Reading the edits to a nanobody against MyD88

The target is myeloid differentiation primary response protein MyD88, with this sequence: MLPLAALNMRVRRRLSLFLNVRTQVAADWTALAEEMDFEYLEIRQLETQADPTGRLLDAWQGRPGASVGRLLELLTKLGRDDVLLELGPSIEEDCQKYIAAALEHHHHHH

The starting nanobody, numbered sequentially rather than by an antibody scheme, is: QVQLQESGGGLVQPGGSLRLSCAASGTISRFSWMGWYRQAPGKERELVASIFGSGYPEYAESVEGRFTISRDNVKNTLYLQMNSLKPEDTAMYYCRDFWTASWGQGTQVTVSS

Every structure and binding outcome here is a computed prediction, with no measured affinity behind it.

What happens when the nanobody takes the edit A101L, in CDR3? It is predicted to bind much more weakly. Alanine rests against the target's D81 and L85, and leucine keeps these while reaching L84. Over in CDR1, however, S29 loses its hydrogen bond to target E92 and F31 leaves target E92 and Q96, although S32 picks up E92. The extra bulk may shift how the whole binder sits.

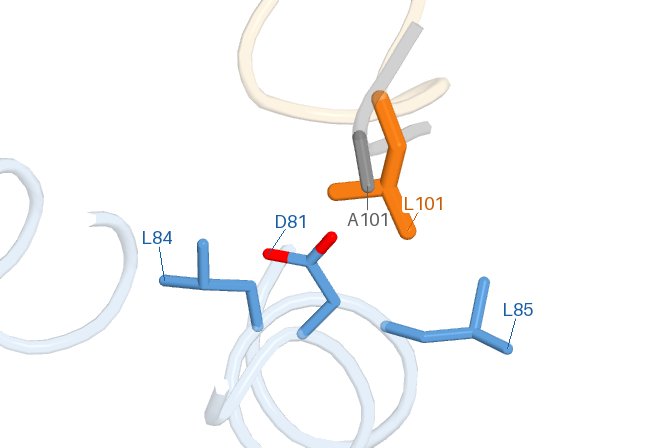
A101L beside target D81, L84 and L85, with the old side chain gray, the new one orange and target residues blue. Throughout, dashed lines are the polar contacts of just the one model drawn; the text goes by what most predictions agree on, which may be fewer bonds.

How does F98N, also in CDR3, fare? It is predicted to destabilize the complex severely. The phenylalanine lies against target L72, a natural hydrophobic pairing that a small polar amide would struggle to replace. That remains an inference, since the mutant cannot be placed on the target with confidence.

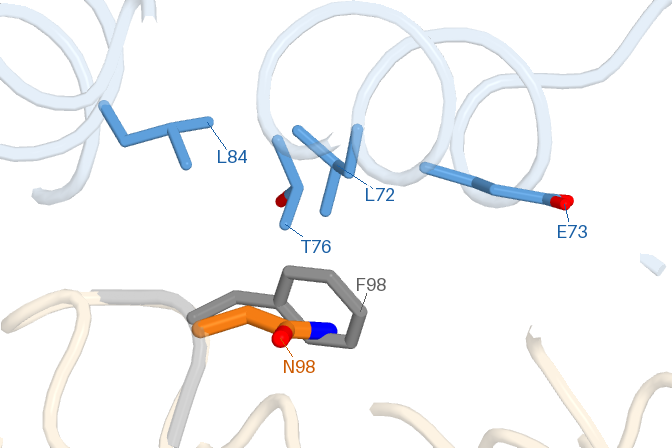
F98N laid onto the earlier design's pose, with target L72, E73, T76 and L84.

What about E58F, in CDR2? Predicted binding is far weaker. The glutamate touches target M1 and hydrogen-bonds to target S67, a bond that a phenyl ring cannot make. No reliable pose emerges to show where the ring would go.

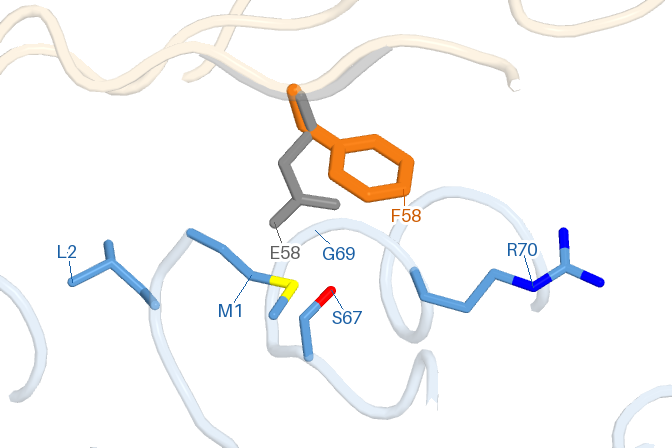
E58F laid onto the earlier design's pose, near target M1, L2, S67, G69 and R70.

Staying in CDR2, what does F52W do? This mutant, too, is predicted to bind much more weakly. F52 nestles among the target's L2, E92, C95 and I99. With tryptophan the binding geometry is uncertain, perhaps because a site that fits a phenyl ring closely accepts other shapes poorly.

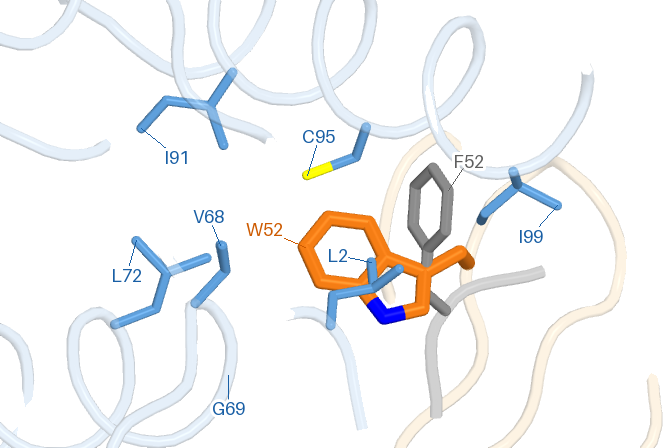
F52W with target residues including L2, L72, C95 and I99.

Back in CDR3, where does F98M leave us? It is predicted to destabilize the complex greatly, and its pose is unreliable. Methionine is hydrophobic, so greasiness alone seems insufficient opposite target L72. The flat, rigid ring may be what matters.

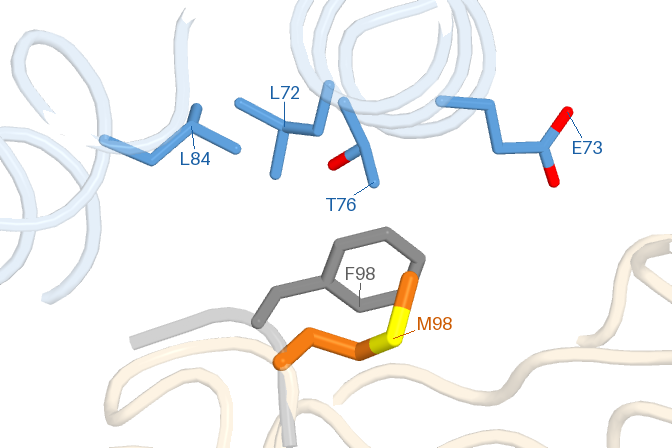
F98M with target L72, E73, T76 and L84.

And A101H? Much weaker binding is predicted, with no trustworthy pose. Histidine puts a polar ring where only a methyl group meets target D81 and L85. As with leucine, a lack of room is a plausible cause.

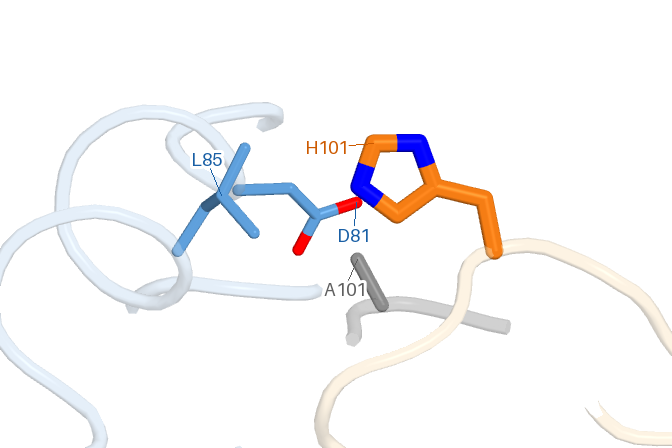
A101H with target D81 and L85.

What follows from R96N, at the base of CDR3? The mutant is predicted to bind more weakly. The arginine lies along target T76, hydrogen-bonds to it and forms a salt bridge with target D81. Short, neutral asparagine makes no lasting contact. A salt bridge appears between framework E44 and target K77, but it apparently does not cover the loss.

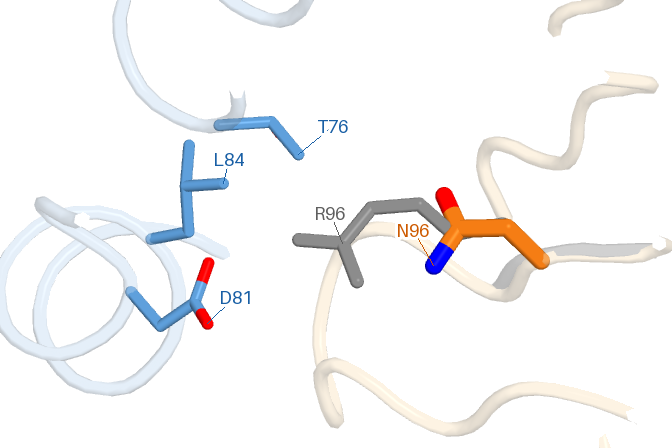
R96N with target T76, D81 and L84.

How does the complex respond to A101V? The edit is predicted to destabilize it sharply. Valine keeps target L85 but loses target D81, and the binder's R96 no longer packs against target T76. Leucine, histidine and valine all exceed alanine in size, which suggests that even a modest enlargement disturbs the fit.

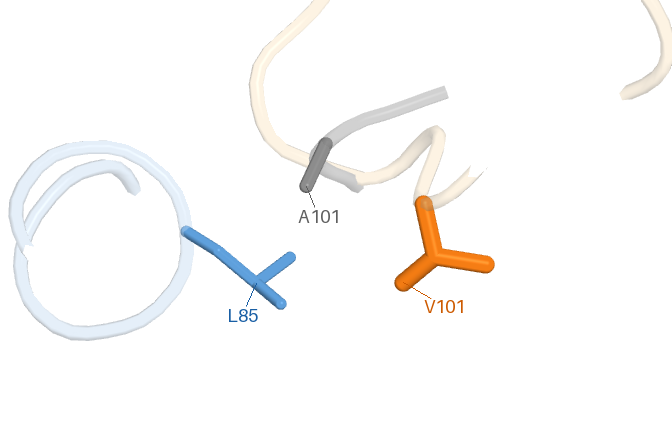
A101V by target L85, with the old binder laid onto the new pose.

What is the effect of F98G? Predicted binding weakens drastically, and the mutant finds no dependable pose. Glycine removes the side chain that covers target L72 and may also loosen CDR3. Together with asparagine and methionine, it points to a need for the aromatic ring. The starting design is still the current lead.

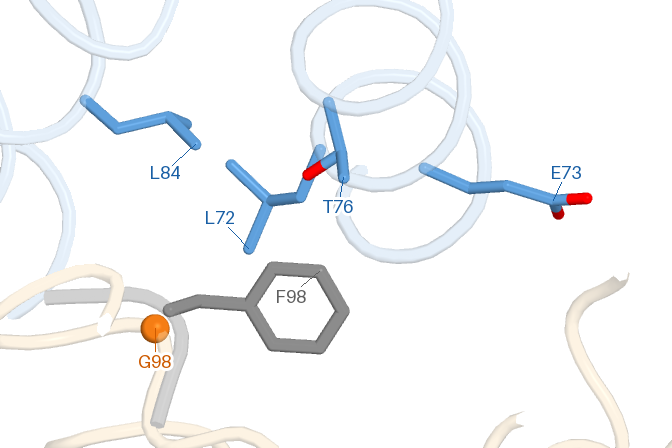
F98G laid onto the earlier design's pose, with target L72, E73, T76 and L84.

Turning to CDR1, what does R30S bring? It is predicted to bind more tightly and becomes the current lead, so later mutants carry S30. Neither arginine nor serine holds a steady contact with the target, and the contacts therefore do not explain the gain. A smaller, uncharged residue might help the loop settle between the binder's S29 and F31, but that is conjecture.

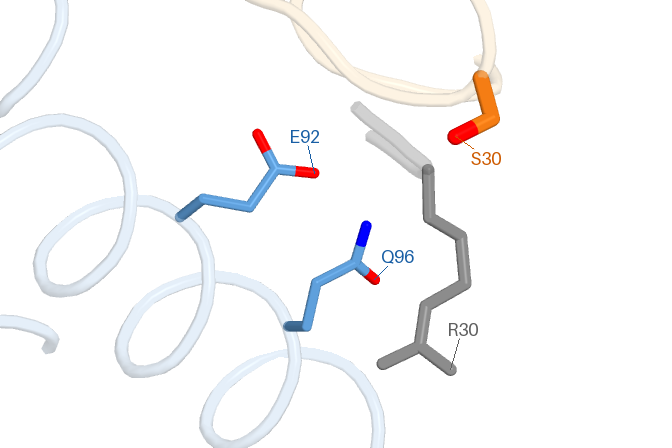
R30S with target E92 and Q96.

What happens with G55R, in CDR2? This edit is predicted to stabilize the complex further, and the current lead now carries R30S/G55R. Again, neither the old residue nor the new one has a persistent partner on the target. Arginine could restrict the loop's backbone or act through its charge at a distance, but the contacts offer no explanation.

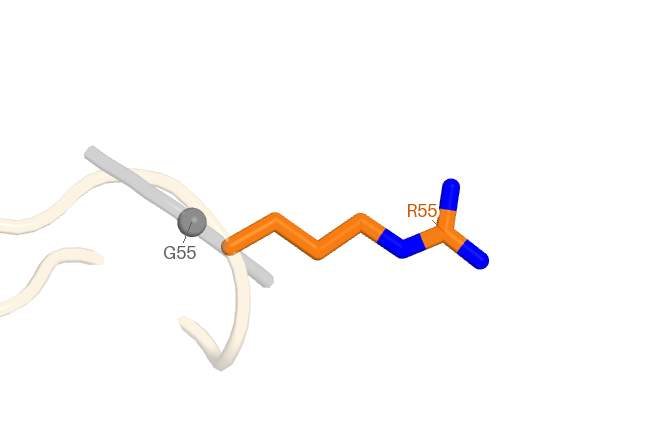
G55R, with no target residue close enough to be drawn.

How does F52I compare with this lead? It is predicted to bind far more weakly. In the current lead, F52 spans target L2, E92, C95, Q96 and I99, whereas isoleucine reaches only L2. The binder's W99 also loses its hydrogen bond to target E92. With both the larger tryptophan and the smaller isoleucine faring poorly, the site appears to select for phenylalanine's size and shape.

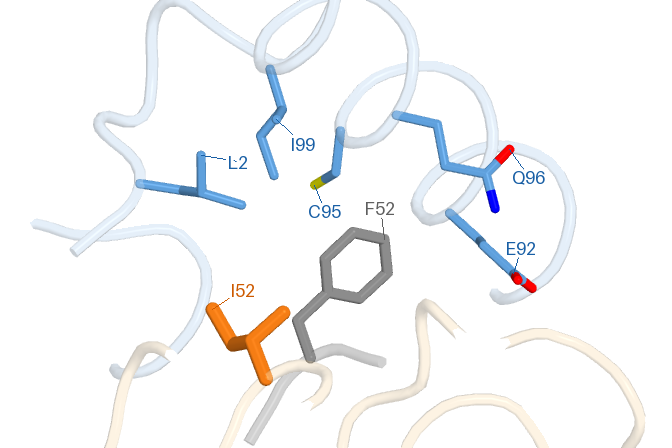
F52I with target L2, E92, C95, Q96 and I99.

What should we expect of E58T? A large destabilization of the complex is predicted, and the pose is left in doubt. In the current lead, the glutamate only grazes target M1, L2, S67 and G69, so direct contacts hardly account for so big a change. Threonine and phenylalanine both remove a negative charge, which may be what this position supplies.

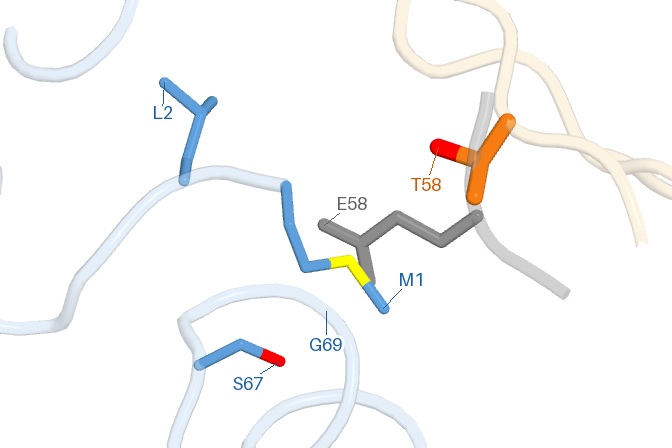
E58T with target M1, L2, S67 and G69.

Nearby in CDR2, what does Y56L do? The mutant is predicted to bind much more weakly. Tyrosine leans on target I99, and leucine keeps that contact while adding target L2, so the list of partners does not explain the drop. The broad ring may cover I99 better or support its own loop. Touching more residues need not mean fitting better.

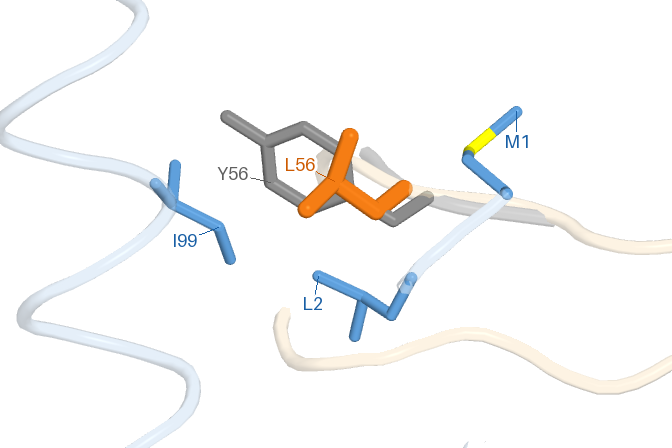
Y56L with target M1, L2 and I99.

Where does W33Q, in CDR1, take the design? It is predicted to destabilize the complex heavily. The tryptophan covers a nonpolar patch formed by target L2, V68, G69 and L72. Glutamine retains only L72, and the binder's F52 slips off target E92 as well. A narrow polar side chain probably leaves much of this patch poorly covered.

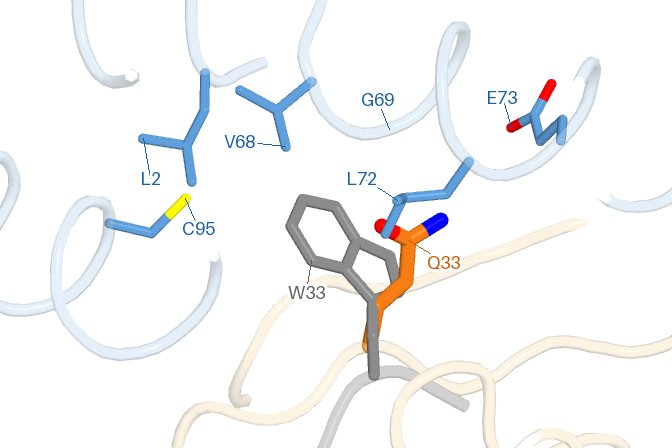
W33Q with target residues including L2, V68, G69 and L72.

And W99F, in CDR3? Predicted binding is essentially unchanged, and the current lead keeps its tryptophan. Both rings sit against target L72, G88, I91 and E92. Phenylalanine lacks the indole NH and gives up the hydrogen bond to E92, while the binder's W33 gains contact with target C95. Aromatic packing seems to matter more here than that hydrogen bond.

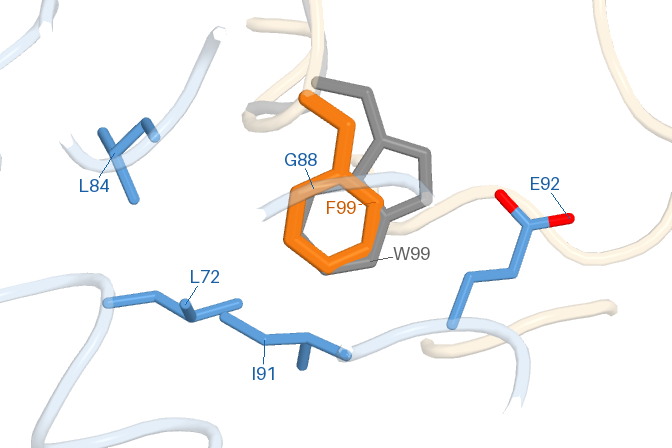
W99F with target L72, L84, G88, I91 and E92.

What comes of F31L, in CDR1? It is predicted to bind about as tightly as the current lead, and is not carried forward. Phenylalanine rests on target E92 and Q96, while leucine has no regular contact. On the binder, S32 takes over from S29 in hydrogen-bonding to target E92, W33 reaches target C95, and Y56 reaches target L2. These adjustments may offset the missing ring.

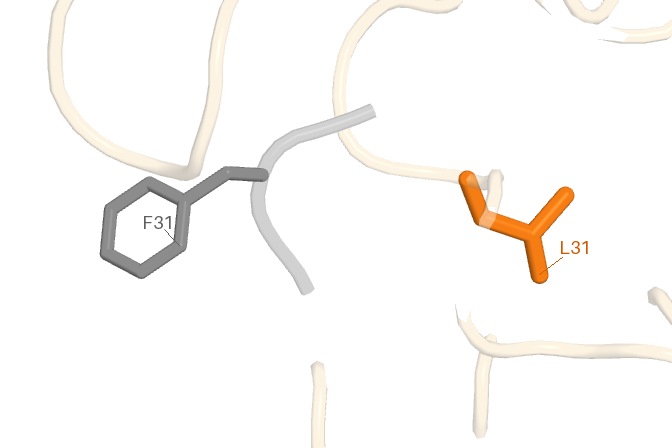
F31L, with the old binder laid onto the new pose and no target residue close enough to be drawn.

The best design overall is R30S/G55R, predicted to bind far more tightly than the start and with a confidently modelled interface. Its sequence is: QVQLQESGGGLVQPGGSLRLSCAASGTISSFSWMGWYRQAPGKERELVASIFGSRYPEYAESVEGRFTISRDNVKNTLYLQMNSLKPEDTAMYYCRDFWTASWGQGTQVTVSS

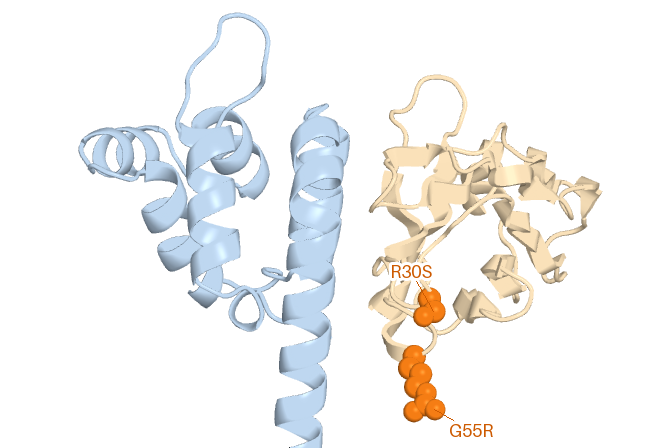
The whole final complex, with the target pale blue, the binder pale orange and the side chains that differ from the start as orange spheres.

So what does this target want from a binder? The predictions favor aromatic side chains over its largely helical, hydrophobic face. The binder's W33 covers target L2, V68, G69 and L72, its F98 meets target L72, and its F52 and Y56 gather around target I99. Binder position 52 appears to need phenylalanine's particular shape, whereas position 99 accepts tryptophan or phenylalanine, and position 31 can do without its ring.

Around that core, the predictions favor the binder's R96 for its reach to target T76 and D81, a small alanine at 101 against target D81 and L85, and glutamate at 58, although its role is unclear. The final model also has binder S29 bonded to target E92, and framework E44, L47 and W103 meeting target K77, E73 and T76 respectively, but no edit tests these positions.

The changes to avoid, by these predictions, are enlarging the binder's A101, removing the charge at 58 or 96, reshaping F52, and trading the rings at 33, 56 or 98 for nonaromatic side chains. The computed gains come from serine at 30 and arginine at 55, loop positions that make no steady contact with the target and leave the aromatic core in place.